Side-chain requirements for a minibinder against a DUF3168 protein

The binder covers a surface of the target formed by a short strand, the loops on either side of it and a helix near the N-terminus, where aromatic side chains lie beside exposed backbone groups. The target is a DUF3168 domain-containing protein from Pullulanibacillus, and the 64-residue binder meets it mainly through its second and third helices. All structures and binding outcomes here are computed, not measured.

Target sequence: MSAIVDAFNLVSSEDNPLGFNPDYVFNYFIPDKMPDGTPKEQVSVLVLLTDIQNIPGDYSSNVSHSVEGKVQIQIWYEFTDTSDYETLLRKYMEANGFYMYNSYTDKDPDIEKLYLTAKFNKNTFD

Starting binder: QRRPYIFGVDVSKLSDAQQEILEEYLEAAGNPGLIDALIAVAEEFRDDPAAVRIVQAISLKVQQ

In silico complex, binder last:
Amino acid sequence: MSAIVDAFNLVSSEDNPLGFNPDYVFNYFIPDKMPDGTPKEQVSVLVLLTDIQNIPGDYSSNVSHSVEGKVQIQIWYEFTDTSDYETLLRKYMEANGFYMYNSYTDKDPDIEKLYLTAKFNKNTFD
Amino acid sequence: QRRPYIFGVDVSKLSDAQQEILEEYLEAAGNPGLIDALIAVAEEFRDDPAAVRIVQAISLKVQQ
């Protein structure tokens, strides 16, 4: 199972400890409206996952025994939302074998939201 | 009764036009282009969230 599929399943789980609504979690592309009809700009917490790269590793006799998957997770949230999404996401993903290697938070240029961008590694062994 | 499946995902709720668009993009893509094609299809369906969800389910199956 690839890192992006693992990450998507973790983040969209009904039991995720961050409280994400699975209807507001997407892979690669966010539609203009959510399944419930809410415009994407009005969603309080919106999540997007993208696959950055998959790198074979742990070579023995020129045969790879693992793949390093790199996944990006972006979370858009309200200026008034004081949740520490970086820490919450990092702890959840690290408990599940992902390791955060970069993150930043910035203001979206087009909408009145903050967004966290977080980048994770996971090694998958054959 | 027969339901169309693409990569094991039921696409019967897509309109006939949407299914034709999806098939055209996938036929034009080689194997390394499948994810890019599915992103383009999702963008074509951007105002139809149920259709986008179906395309995303296909993308997850392709990436398993």

The starting binder serves as the current lead. The first variant changes A to G at position 42, where the second helix rests against target F29. With glycine swapped in, the binder is predicted to end up weaker. G42 hardly reaches F29, and although binder V52 now meets that ring, binder P49 loses target P31 and binder Q63 loses target I4. The missing methyl group probably costs both packing and helix stability.

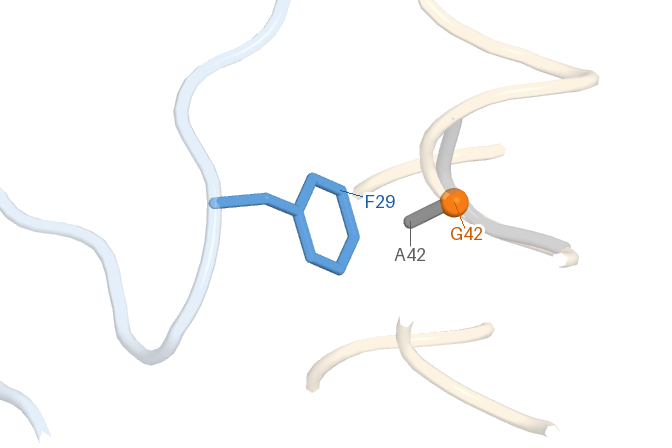
A to G at position 42 beside target F29, with the old side chain gray, the new one orange and target residues blue. Throughout, dashed lines are the polar contacts of just the one model drawn; the text counts only contacts that most of the models share.

Earlier in that helix, I to N at position 35 replaces a side chain lying against target Y28. This variant's predicted binding falls far below the current lead's. No reliable complex emerges, which suggests that a small polar amide is a poor substitute for hydrophobic contact with the tyrosine ring.

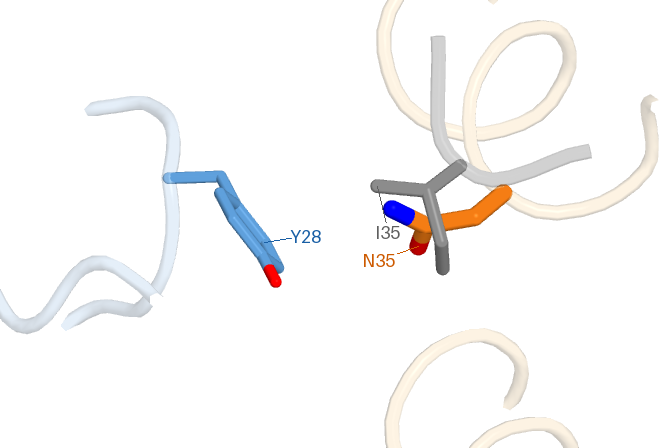
I to N at position 35, beside target Y28.

In the third helix, R to I at position 53 alters a residue that packs against target F26 and hydrogen bonds to the backbone of target P22, D23 and V25. Carrying isoleucine, the binder is expected to attach much less firmly. Its placement becomes uncertain, plausibly because isoleucine has neither the reach nor the donor groups to serve those backbone carbonyls.

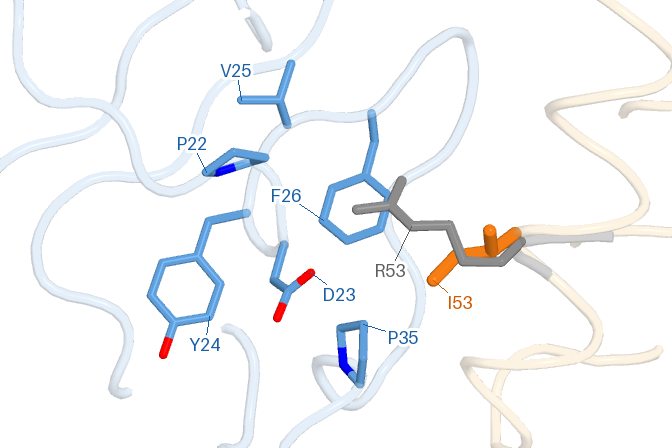
R to I at position 53, with target P22 to F26 and P35.

The mutation D to S at position 47 concerns a loop residue that only grazes target D32. The predicted effect on binding is a gain, and this variant becomes the current lead. Serine also just brushes D32, so the contacts do not explain the benefit, though removing a negative charge near the target's carboxylate may relieve repulsion.

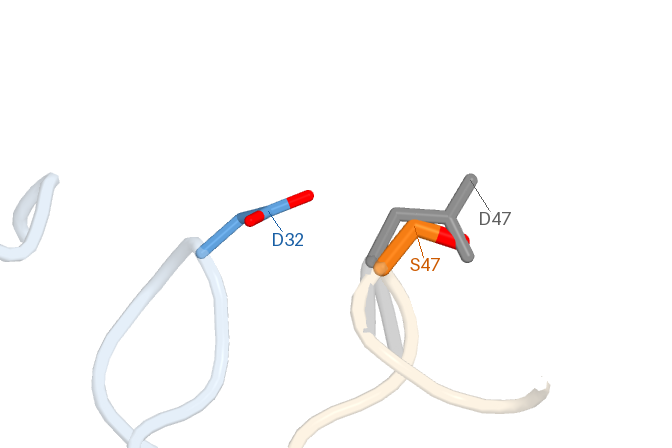
D to S at position 47, beside target D32.

With S47 retained, the next variant combines A to V at position 42, Q to R at 56, L to H at 60 and Q to L at 64. On the target, A42 touches F29, Q56 packs against F26 and bonds to the backbone of N27 and F29, L60 covers V5 and F8, and Q64 touches V5. The modelled consequence is greatly weakened binding, with no dependable pose. Crowding or lost hydrophobic contact could be responsible, but no single mutation can be blamed.

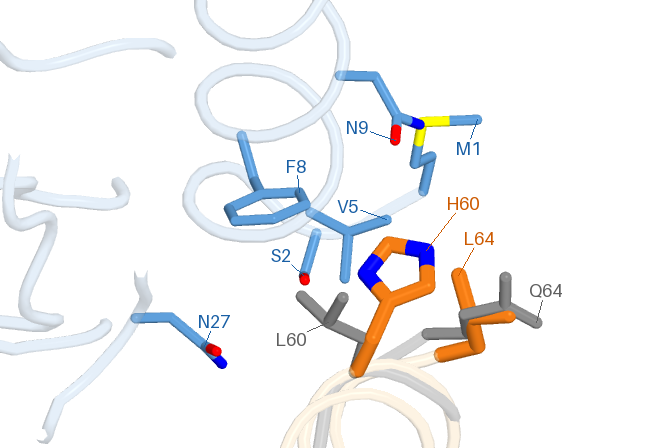
Q to L at position 64 and L to H at 60, overlaid on the lead's pose near target S2, V5, F8 and N9.

Another combination makes I to R at position 39, V to F at 52, Q to W at 56 and L to F at 60. The original residues lie against target Y28, P31, F26 and the V5/F8 pair, respectively. These swaps leave a far weaker binder in the prediction, and one that cannot be placed with confidence. The added rings and charge may together be more than the interface can accommodate.

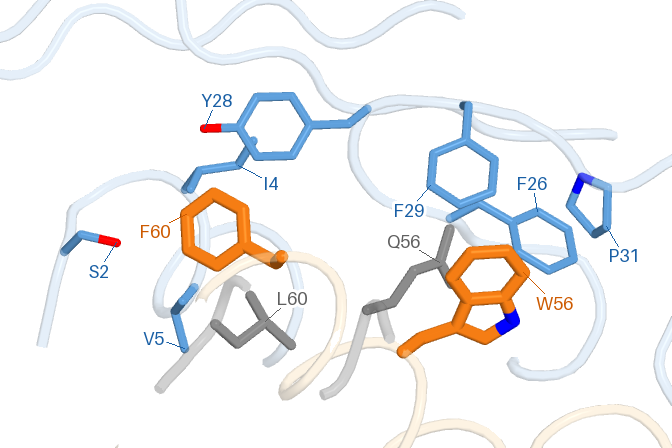
Q to W at position 56 and L to F at 60, near target I4, V5, F26, Y28 and F29.

A to E at position 42 returns to the alanine against target F29. The variant is predicted to underperform the current lead by a wide margin, and its pose is unresolved. Glutamate probably forces bulk and charge against the ring. Taken with the glycine result, this suggests a space suited to about one methyl group.

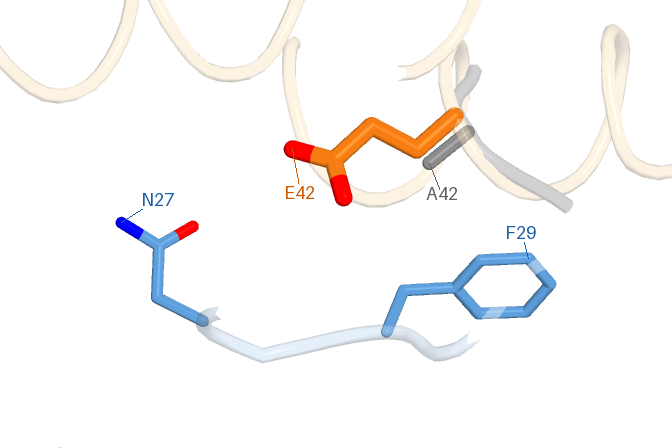
A to E at position 42, with target N27 and F29.

I to H at position 35, S to K at 47, P to L at 49 and R to E at 53 are tested together. In the lead, I35 meets target Y28, S47 skims target D32, P49 nestles against the target loop around P31, and R53 bonds to target backbone. With these mutations, attachment is expected to be far less firm, and no convincing complex forms. Glutamate cannot donate arginine's hydrogen bonds, a likely contributor among several.

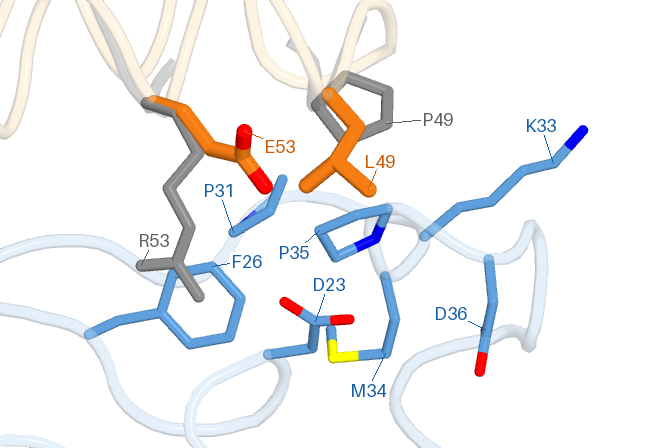
R to E at position 53 and P to L at 49, overlaid on the lead's pose near target D23, F26, P31 and P35.

L to W at position 60 enlarges the residue covering target V5 and F8. The computed verdict is a large loss of binding. There is no trustworthy pose to inspect, but since both side chains are hydrophobic, the size and shape of the indole are the likely difficulty.

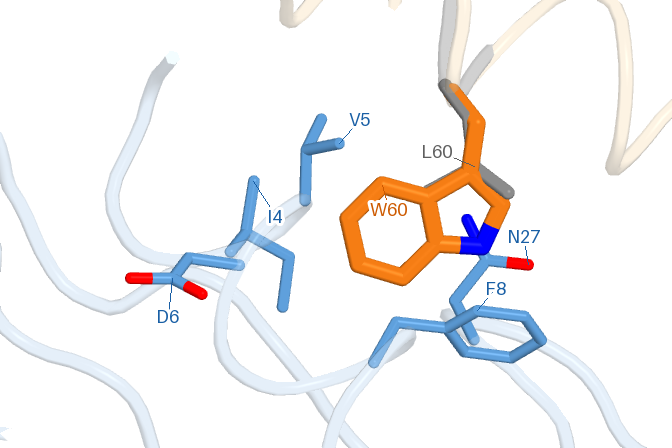
L to W at position 60, overlaid on the lead's pose near target I4, V5, F8 and N27.

The next variant carries I to K at position 35, R to Q at 46, P to S at 49 and L to P at 60. Binder R46 packs against target F29 and D32, holding the latter by a salt bridge and a backbone hydrogen bond, while the others touch target Y28, the P31 loop and the V5/F8 pair. Sharply weakened binding is the predicted result, with the docking left uncertain. Losing the salt bridge and putting proline in a helix could each contribute.

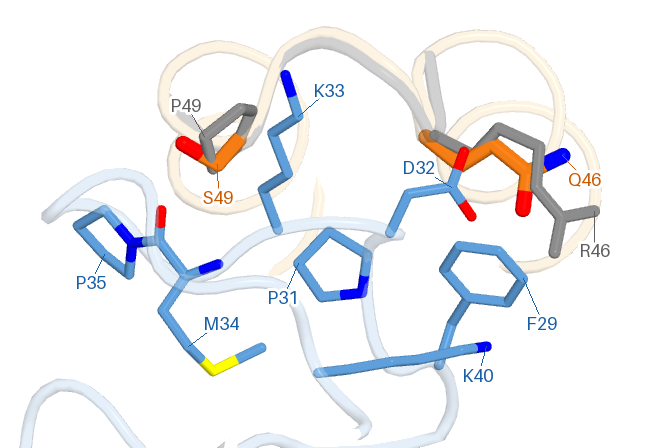
R to Q at position 46 and P to S at 49, overlaid on the lead's pose near target F29, P31, D32 and K40.

E to R at position 43 reverses the charge of a residue packed against target F29. With arginine in place, the binder comes out much weaker in the model. R43 still meets F29, and the only contact lost is the distant one between binder Q63 and target I4, so the contacts offer little explanation. Repulsion from nearby binder R46 is one possibility.

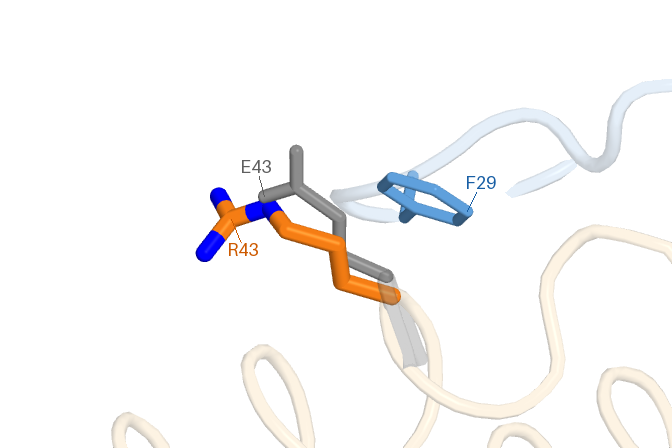
E to R at position 43, beside target F29.

V to I at position 11 lengthens a loop residue with no persistent target contact. This variant's predicted binding roughly parallels that of the current lead, which is kept. Isoleucine likewise stays clear of the target, consistent with a conservative change outside the interface.

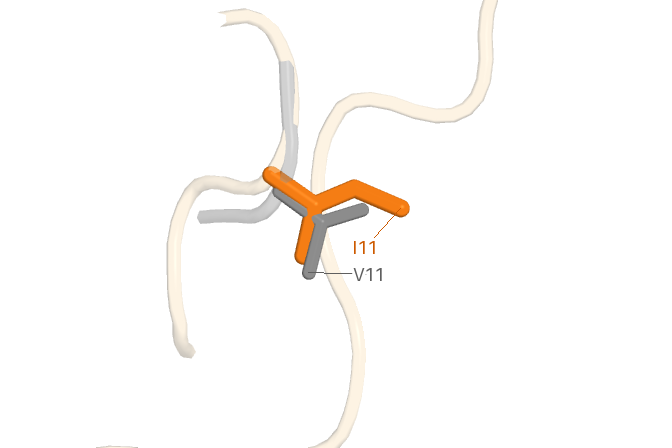
V to I at position 11, with no target residue close enough to show.

I to F at position 39 places a ring where isoleucine lies against target Y28. Carrying it, the binder is predicted to hold the target far less firmly. F39 touches both Y28 and F29, and binder Q56 gains contact with target F8 but loses its hydrogen bond to the F29 backbone. The ring seems to gain packing at the expense of a well-placed polar interaction.

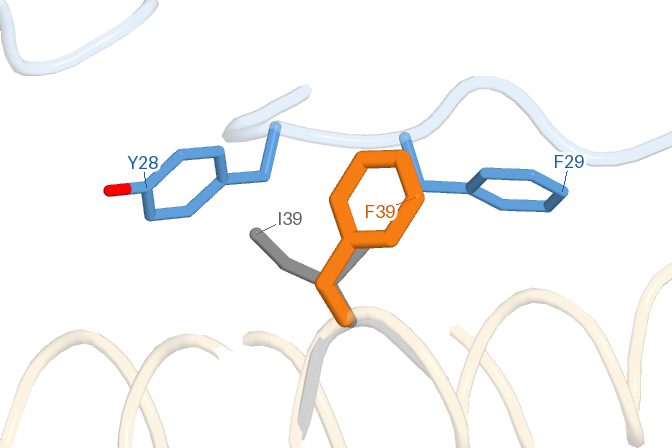
I to F at position 39, with target Y28 and F29.

A further variant joins E to D at position 43, R to Y at 46, P to Y at 49 and Q to F at 56. The lead's residues there engage target F29, D32, the P31 loop and the F26 strand, respectively. The prediction is a severe loss of binding, without a settled pose. The salt bridge from position 46 and the side-chain hydrogen bonds from 56 are no longer possible, though their effects cannot be separated from the added bulk.

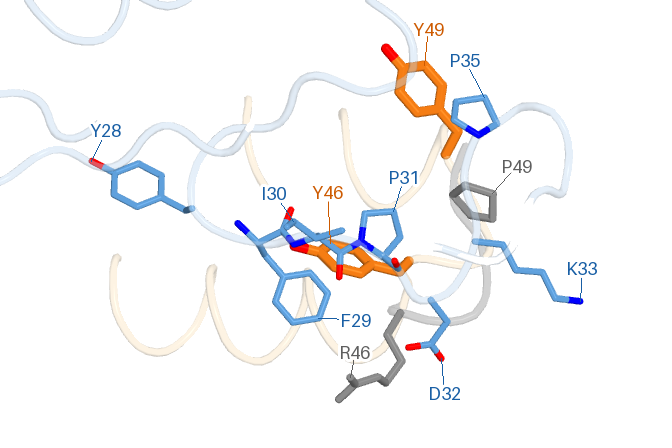
P to Y at position 49 and R to Y at 46, overlaid on the lead's pose near target Y28 to K33 and P35.

Q to H at position 56 alters only the amide that packs against target F26 and bonds to the backbone of target N27 and F29. The computed consequence is much weaker binding, and the complex is poorly defined. Histidine can form hydrogen bonds, but its rigid ring probably cannot present a donor and an acceptor as an amide does.

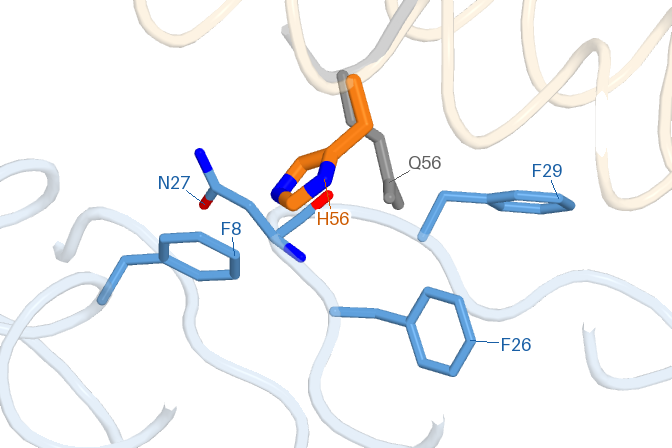
Q to H at position 56, with target F8, F26, N27 and F29.

I to V at position 39, P to L at 49, V to P at 52 and R to E at 53 come next. I39 touches target Y28, P49 and V52 lie by target P31, and R53 bonds to the backbone preceding target F26. Swapping in this set is expected to give a far weaker binder, and no credible pose is found. A proline within the third helix and the lost arginine are both plausible causes.

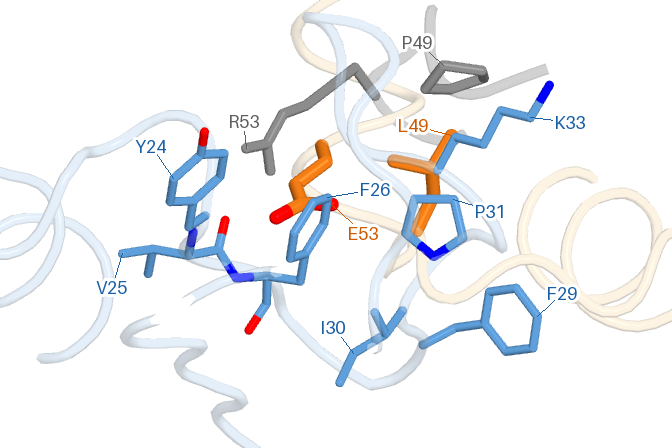
R to E at position 53 and P to L at 49, overlaid on the lead's pose near target Y24, F26, F29 and P31.

Q to N at position 56 shortens the side chain that touches target F26 and bonds to the target's N27 and F29 backbone. The variant is predicted to outperform the current lead and replaces it. N56 keeps those hydrogen bonds, packs against N27 instead of F26, and adds a bond to N27 from its own backbone. Binder S59 trades its hydrogen bond with N27 for packing against target Y28. The shorter amide may let the helix sit closer while preserving a bonding geometry that histidine lacks.

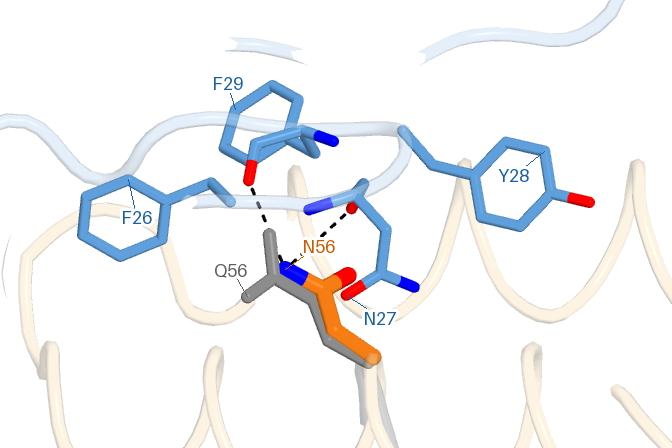
Q to N at position 56, with target F26, N27, Y28 and F29.

On the lead bearing S47 and N56, S to R at position 59 replaces the small residue now against target Y28. With arginine there, the binder is modelled as attaching much less firmly. Its position is uncertain, probably because a long, charged side chain finds no room where the helix approaches the target.

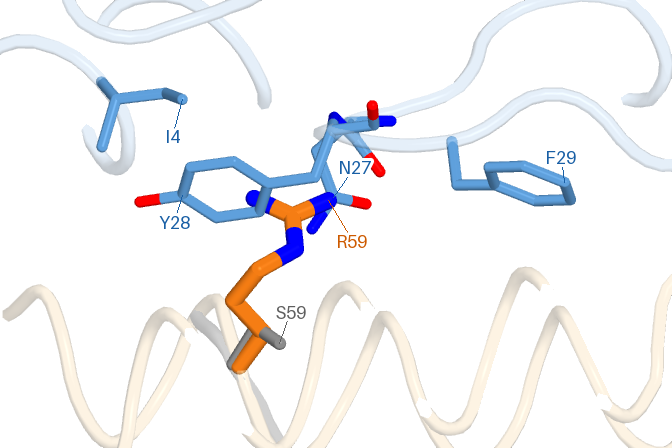
S to R at position 59, overlaid on the lead's pose near target I4, N27, Y28 and F29.

Q to N at position 1, R to P at 2, I to V at 6 and Q to A at 63 are made together. Of these residues, only Q63 has lasting target contacts, packing against I4 and hydrogen bonding to Y28 and D51. The predicted call is a gain, making this variant the current lead. A63 gives up those contacts and bonds through its backbone to target S2, while the other new residues stay off the interface. The glutamine's contacts appear dispensable, but the gain cannot be assigned to any one mutation.

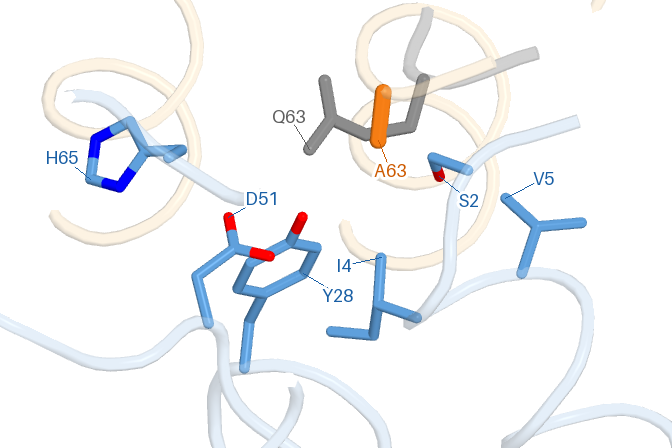
Q to A at position 63, with target S2, I4, V5, Y28, D51 and H65.

The best design overall thus carries N1, P2, V6, S47, N56 and A63. It is predicted to bind far better than the starting binder, with a confidently modelled interface.

Final binder: NPRPYVFGVDVSKLSDAQQEILEEYLEAAGNPGLIDALIAVAEEFRSDPAAVRIVNAISLKVAQ

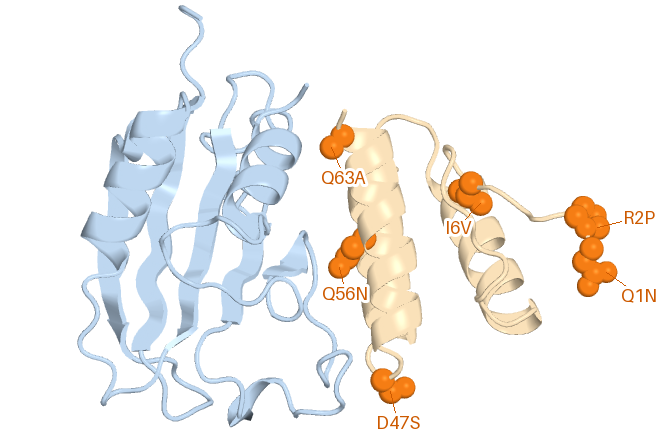
The final complex, with the target pale blue, the binder pale orange and the side chains that differ from the start as orange spheres.

Against this target, the predictions favor compact packing around the aromatic residues combined with hydrogen bonds to exposed backbone. Target Y28 is best served by isoleucines at binder positions 35 and 39 and a small residue at 59, target F29 by alanine at 42 and glutamate at 43, and target V5 and F8 by leucine at 60. The backbone calls for arginine at 53 and an amide at 56, preferably asparagine. Binder R46 pairs with target D32, with neutral serine preferred to aspartate at 47, and binder P49 and V52 cover target P31, although positions 46, 49 and 52 are never varied alone. The predictions disfavor larger rings at 39, 56 and 60, a polar amide at 35, glycine or glutamate at 42, arginine at 43 or 59, and any loss of the hydrogen-bond donors at 53.